Interviewer: The target is thermonuclease from Roseibium sp. TrichSKD4: MYEYKAHVTSVYDADTITADIDLGFKAALKGVKLRLYSIDAPEMRGQEKEQGRISRDWLRERILGKDVFVRTYKDQTGKYGRWLAEIYPLDDQRQSYNAMLVAEGLAKPAFYT

The starting antibody Fv, numbered sequentially along its heavy (H:) and light (L:) chains, is: VH: EVQLQESGPSLVKPSQTLSLTCSVTGDTSTIIYWSWIRKFPGNKLEYMGYISLSGSTEYHPSLKSRISITRDTSKNQHYLQLSSVTTEDTATYYCANGGFRYWGEGTLVTVSA VL: DIVLTQSPATLSVTPGDSVSLSCRASQSVRRYLHWYQQKSHESPRLLIKYASVLESGIPSRFSGSGSGTDFTLSINSVETEDFGMYFCQQLAGDPTTFGGGTKLEIK

Co-folded model of the target and the binder:
Amino acid sequence: MYEYKAHVTSVYDADTITADIDLGFKAALKGVKLRLYSIDAPEMRGQEKEQGRISRDWLRERILGKDVFVRTYKDQTGKYGRWLAEIYPLDDQRQSYNAMLVAEGLAKPAFYT
Amino acid sequence: EVQLQESGPSLVKPSQTLSLTCSVTGDTSTIIYWSWIRKFPGNKLEYMGYISLSGSTEYHPSLKSRISITRDTSKNQHYLQLSSVTTEDTATYYCANGGFRYWGEGTLVTVSA
Amino acid sequence: DIVLTQSPATLSVTPGDSVSLSCRASQSVRRYLHWYQQKSHESPRLLIKYASVLESGIPSRFSGSGSGTDFTLSINSVETEDFGMYFCQQLAGDPTTFGGGTKLEIK
Repeated sequence: MYEYKAHVTSVYDADTITADIDLGFKAALKGVKLRLYSIDAPEMRGQEKEQGRISRDWLRERILGKDVFVRTYKDQTGKYGRWLAEIYPLDDQRQSYNAMLVAEGLAKPAFYT
Repeated sequence: EVQLQESGPSLVKPSQTLSLTCSVTGDTSTIIYWSWIRKFPGNKLEYMGYISLSGSTEYHPSLKSRISITRDTSKNQHYLQLSSVTTEDTATYYCANGGFRYWGEGTLVTVSA
Repeated sequence: DIVLTQSPATLSVTPGDSVSLSCRASQSVRRYLHWYQQKSHESPRLLIKYASVLESGIPSRFSGSGSGTDFTLSINSVETEDFGMYFCQQLAGDPTTFGGGTKLEIK
């Protein structure tokens, strides 16, 4: 499990974002796709589109264009080659954005997926 | 701030359908699904199911054959129907948002001959 | 379903005492566990999110701890307004489930 500072460059939906990962020593990975670990947000297409936009906009308002703390989960990649991650406010590791989305009723737990 | 209020008959006879209304006021701009929960005598809480903005539902497996949750967006209301009730369905019924932060006051429904 | 077992069922205390309430899950819920207070004739009130995060507006005498299967709600120096029912809820499995509750009552 690894921990990084990252700069959020896009929020596609409430469980999929893109960020530039700071590796230290003036090294960075640009454009890394992150899947928010253990949660499932409403889809941005189809019947869930309105719900997806609400959840995405909530997350977008809080992280887009900002730095976050990223904890990768057991070096796993998601189904589509995305990094599996919990993301946090830089200054507060007590609750992840993953957990905030669940608490707000904007995503569901997804342990088994 | 969101406020929820349950309404409906307080007495229902066995084999009939229990029907309740949840009326919602306040700012619902970040709420994407609505839930029903009941509390039995003896303080056992049971999640019953939800309805989303798109009308999609998910129900507790033990209730699937008897439960229906519907909504009327123009009235900011959602509805619970539970068919073929028995005395074991006697409980206080709550509506809540999907994150379970906002709860109605609850309404006691007694199933009695 | 994930079963949550709360103990004790009833806890009788004098105001000023400090208490701990237990919630145990039948399988890991990691930290997706919330705590609620319900006073007589009131709706449930969210106290603690994500095992340990205090909900806004909740007094700091409330705290939560634990992860996995064993969780604790602590009340430091119980006040008269704290008497009532306390429930835990898991949001890790489908369906979400609640514990059977602990009644906190005046001695």

Designer: All structures and binding outcomes here are computed, not measured.

Interviewer: The first round is H:G99F, in CDR-H3, where glycine grazes the target's V102 through G105. Upgrade or downgrade?

Designer: A large predicted downgrade, with no reliable pose. There is probably no room for a ring against the end of that helix.

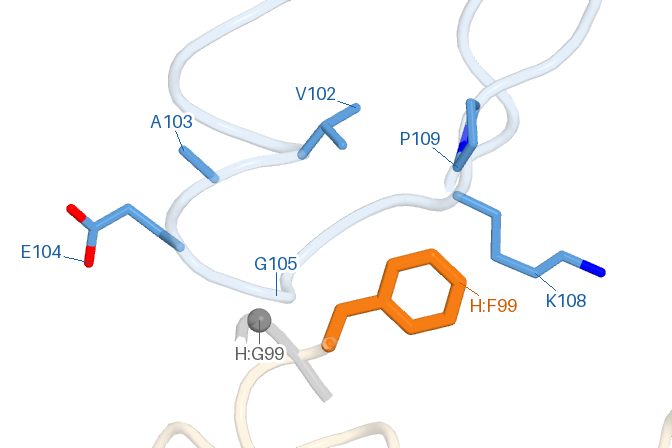
H:G99F near V102 through G105, with the old side chain gray, the new one orange and target residues blue. Dashes in these pictures mark polar contacts in a single prediction; only those that persist from model to model count as bonds in the text.

Interviewer: H:Y33S replaces a CDR-H1 tyrosine resting on the target's K108. Beneficial, detrimental or neutral?

Designer: Strongly detrimental in the prediction. The pose becomes uncertain, so no contacts explain it, though serine may be too small here.

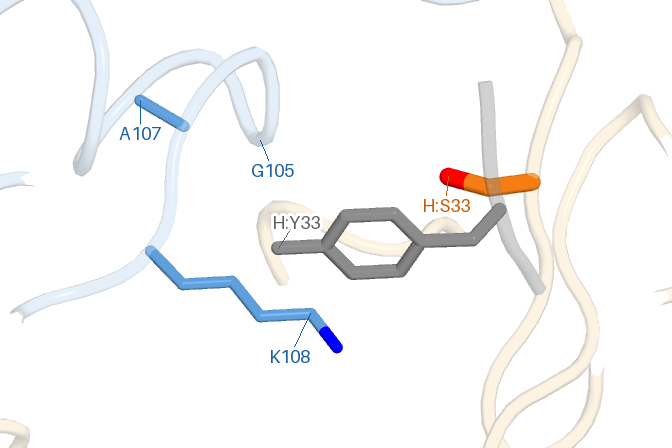
H:Y33S near K108, laid onto the baseline pose.

Interviewer: L:Y50I changes a CDR-L2 tyrosine lying against Q95 and A99. Does it retain, exceed or fall short of baseline binding?

Designer: It is predicted to exceed it, and becomes the baseline. Isoleucine keeps both contacts, reaches A103 and makes a backbone hydrogen bond with Q95. L:K49 gains a salt bridge to E104, while a few contacts elsewhere fade. A compact, branched side chain seems to fit this helix face better.

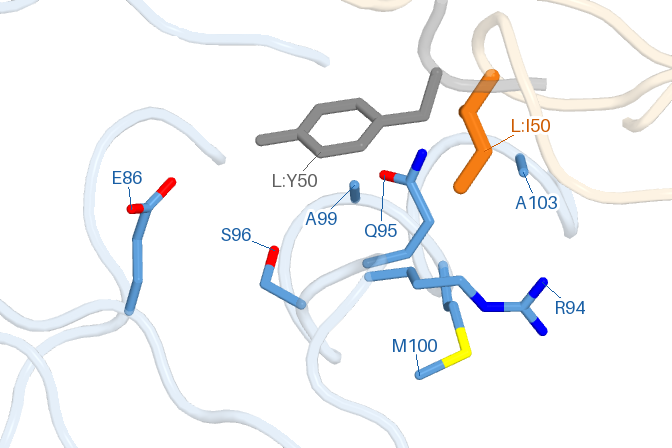
L:Y50I beside Q95, A99 and A103.

Interviewer: In CDR-L1, L:Y32 packs against A99, V102 and P109. Does L:Y32F weaken binding?

Designer: Not weaker, just equivalent in the model, so tyrosine stays. Phenylalanine touches the same residues, suggesting the ring matters more than the hydroxyl.

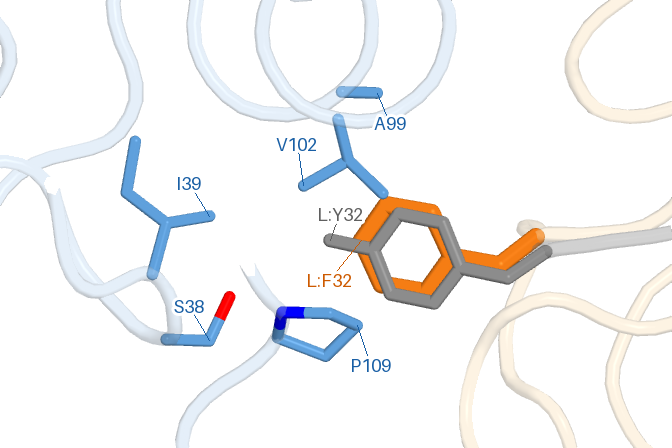
L:Y32F beside A99, V102 and P109.

Interviewer: L:A92V enlarges a CDR-L3 alanine that brushes P109 and F111. Its effect?

Designer: Neutral, as predicted, and it isn't kept. Valine settles against F111, apparently adding too little alone.

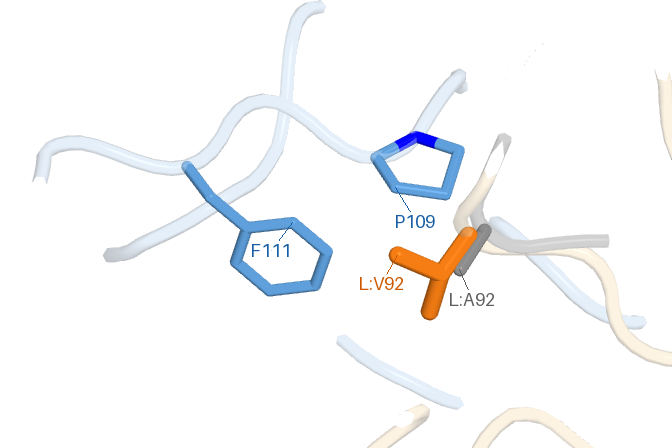
L:A92V beside P109 and F111.

Interviewer: In CDR-L1, L:R30 hydrogen-bonds to S38 and leans on F111. Claim: L:R30D binds better. Agree?

Designer: Agree, it is predicted to bind better, and it is the new baseline. Aspartate loses the S38 bond but keeps F111. Neighbouring L:R31 gains a salt bridge to E86 and contact with A99, while L:Y32 reaches F111. Removing one of two adjacent positive charges may let the loop settle.

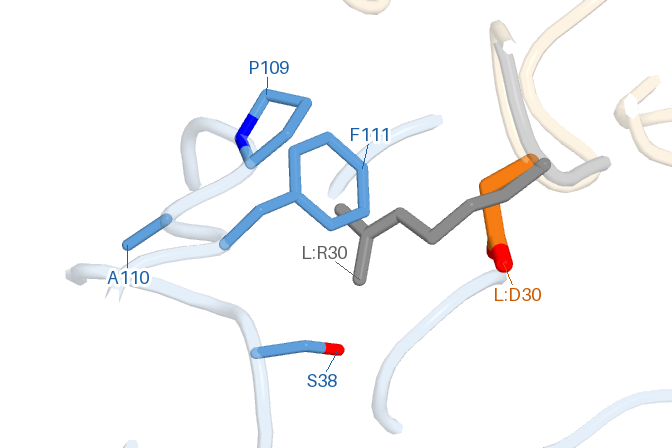
L:R30D near S38 and F111.

Interviewer: Next come H:R101K, L:V29I and L:I50Y together. The CDR-H3 arginine pairs with E104, the valine has no steady contact, and the isoleucine touches Q95, A99, M100 and A103. Upgrade or downgrade?

Designer: A predicted downgrade, so none stays. Lysine only skims E104, L:I29 skims F111, and tyrosine loses M100 and A103. The L:R31 and L:K49 salt bridges also vanish. Given the earlier gain from isoleucine, I suspect the tyrosine, but it isn't isolated here.

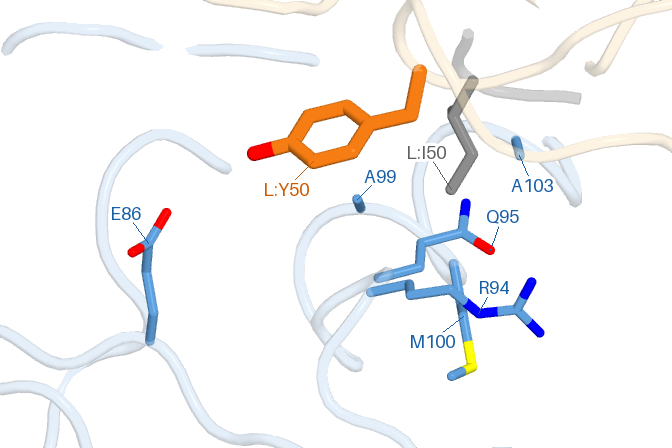
L:I50Y near Q95, A99, M100 and A103.

Interviewer: Now H:E58Y, H:G99K and L:I50W. The CDR-H2 glutamate grazes K108, the glycine grazes A103 through G105, and the isoleucine sits on the helix. Which label fits?

Designer: Detrimental, by a wide predicted margin, with no trustworthy pose. Lysine may crowd the glycine's spot, as phenylalanine seemed to, but any of the three swaps could contribute.

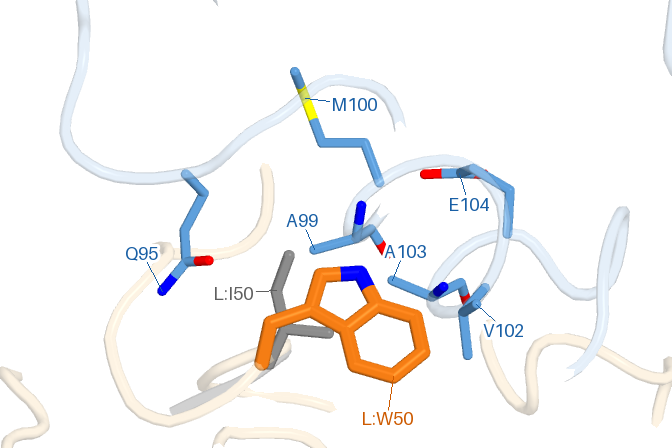
L:I50W near Q95, A99 and A103, laid onto the baseline pose.

Interviewer: H:R101F replaces the arginine salt-bridged to E104. How does that compare with the baseline?

Designer: It retains the predicted binding, and arginine stays. The ring lies against E104, so either packing compensates or that bridge contributes little.

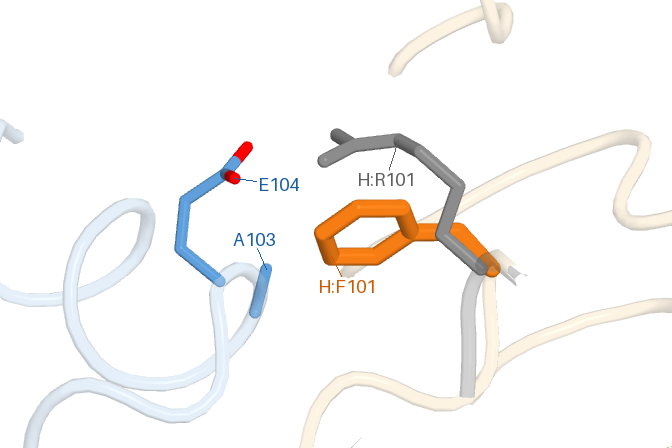
H:R101F beside A103 and E104.

Interviewer: Take L:I50W alone, replacing the isoleucine on Q95, A99, M100 and A103. Is that a weaker binder?

Designer: Yes, predicted to be much weaker. Tryptophan touches only N98 and A99. L:R31 and L:Y32 lose A99, and L:K49 loses its bridge to E104. The bulky ring probably pushes its neighbours off the helix.

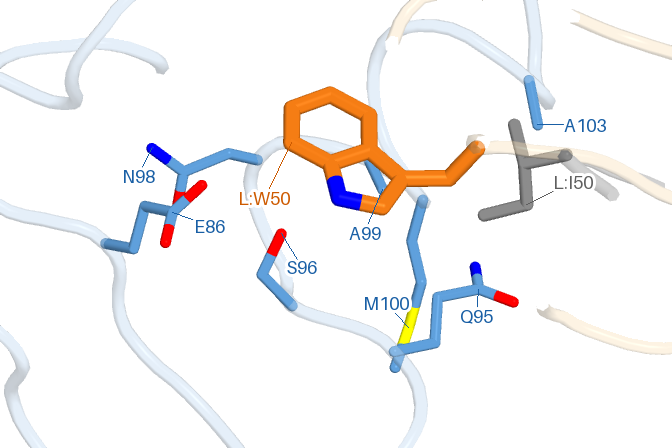
L:I50W near Q95, N98 and A99.

Interviewer: Then H:T30N, L:R31K and L:I50Y. The CDR-H1 threonine brushes I54, W58 and L106, the arginine holds E86 and A99, and the isoleucine spans Q95 to A103. In a word?

Designer: Negative, by prediction, so the baseline holds. Asparagine packs against W58, but lysine finds no steady partner and tyrosine keeps only A99. The L:K49 bridge goes again. Either light-chain swap could be responsible, and the asparagine's effect is unresolved.

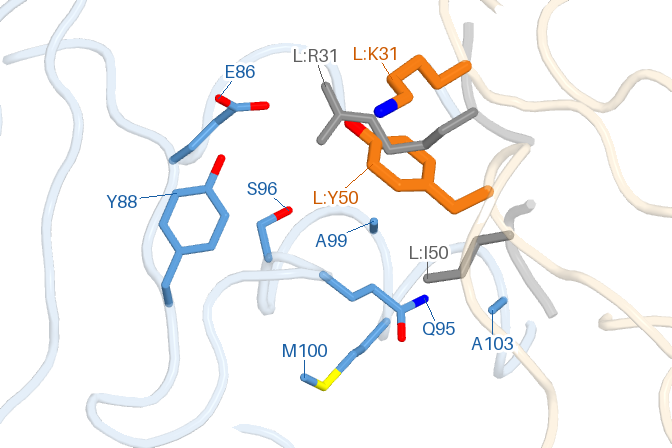
L:I50Y and L:R31K near E86, Q95 and A99.

Interviewer: In CDR-H2, H:Y50 hydrogen-bonds to K108. Claim: H:Y50F binds better. Agree?

Designer: Disagree; the prediction is about equal, and tyrosine stays. Phenylalanine packs against K108 while H:E58 forms a salt bridge to it, perhaps replacing the lost bond.

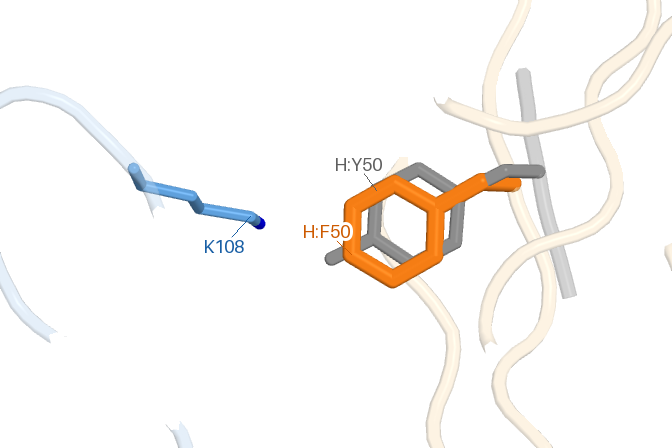
H:Y50F beside K108.

Interviewer: L:V53T makes a CDR-L2 valine resting on Q95 polar. Upgrade or downgrade?

Designer: Neither; a predicted sideways move, not carried forward. Threonine hydrogen-bonds to Q95, but L:I50 loses M100. The new bond may only repay the cost of shedding water.

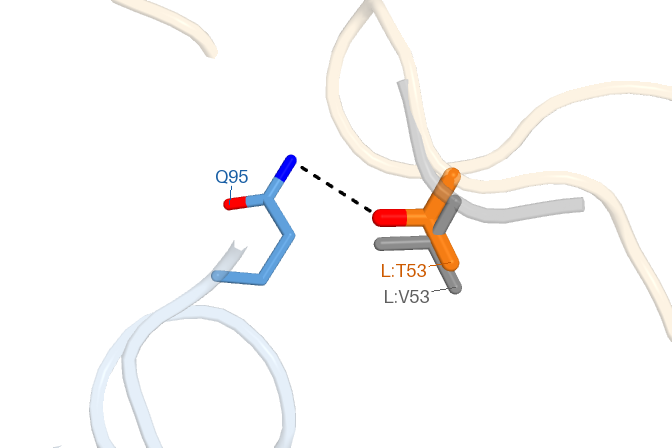
L:V53T beside Q95.

Interviewer: Now H:Y33K, L:Y32F and L:A92V. The heavy-chain tyrosine rests on K108, the light-chain tyrosine on A99, V102, P109 and F111, and the alanine on F111. Your label?

Designer: Beneficial in the prediction, and all three enter the baseline. Phenylalanine keeps its contacts, valine adds P109, and lysine has no steady contact. Both light-chain swaps were neutral alone on an earlier baseline, so no single swap earns the credit. Evidently H:Y33 needn't be aromatic here, though the contacts don't explain why lysine is tolerated when serine wasn't.

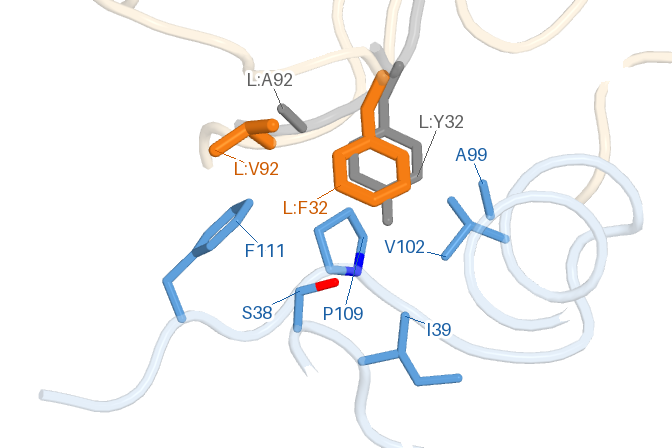
L:Y32F and L:A92V near V102, P109 and F111.

Interviewer: Consider H:S29N, H:R101D and L:L91F. The CDR-H1 serine grazes I54, the arginine pairs with E104, and the CDR-L3 leucine grazes P109. Does this retain, exceed or fall short of the baseline?

Designer: It is predicted to fall far short. Asparagine still just grazes I54, aspartate puts negative charge beside E104, and phenylalanine presses on V102 and A103 while L:K49 loses A103. Repulsion is plausible, since uncharged H:F101 was tolerated, but so is crowding by the new ring.

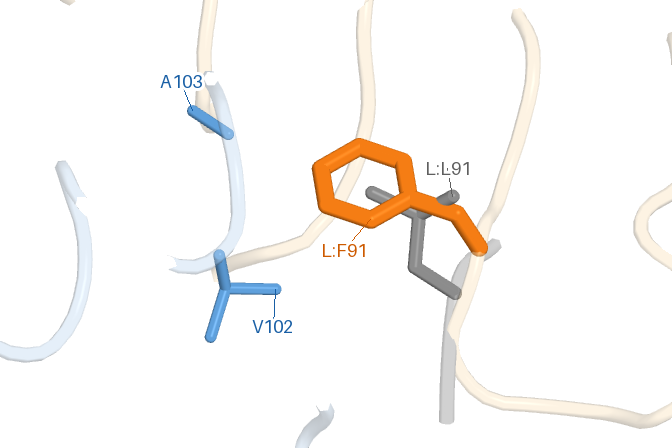
L:L91F beside V102 and A103.

Interviewer: Which design comes out best overall?

Designer: The one carrying H:Y33K, L:R30D, L:Y32F, L:Y50I and L:A92V. It is predicted to bind far better than the start, with a confidently modelled interface: VH: EVQLQESGPSLVKPSQTLSLTCSVTGDTSTIIKWSWIRKFPGNKLEYMGYISLSGSTEYHPSLKSRISITRDTSKNQHYLQLSSVTTEDTATYYCANGGFRYWGEGTLVTVSA VL: DIVLTQSPATLSVTPGDSVSLSCRASQSVDRFLHWYQQKSHESPRLLIKIASVLESGIPSRFSGSGSGTDFTLSINSVETEDFGMYFCQQLVGDPTTFGGGTKLEIK

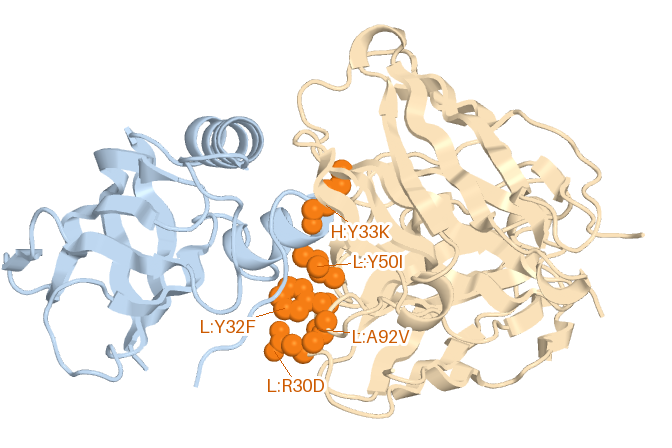
The final complex, with the target pale blue, the binder pale orange and changed side chains as orange spheres.

Interviewer: So what does this target want from a binder?

Designer: The predictions favor close nonpolar packing on the helix from A99 to A103 and on nearby P109 and F111. That means compact isoleucine at L:50, an aromatic ring at L:32 and a small hydrophobic residue at L:92, with aspartate preferred over arginine at L:30.

Around that patch, they favor positive side chains facing the target's glutamates: L:R31 at E86 and L:K49 at E104. H:R101 also meets E104, though phenylalanine serves equally. H:I32, H:L53 and H:S54 hold the region around Q51, but were never varied.

They argue against large rings at L:50, bulk at H:99 and serine at H:33, and less certainly against an acidic residue facing E104.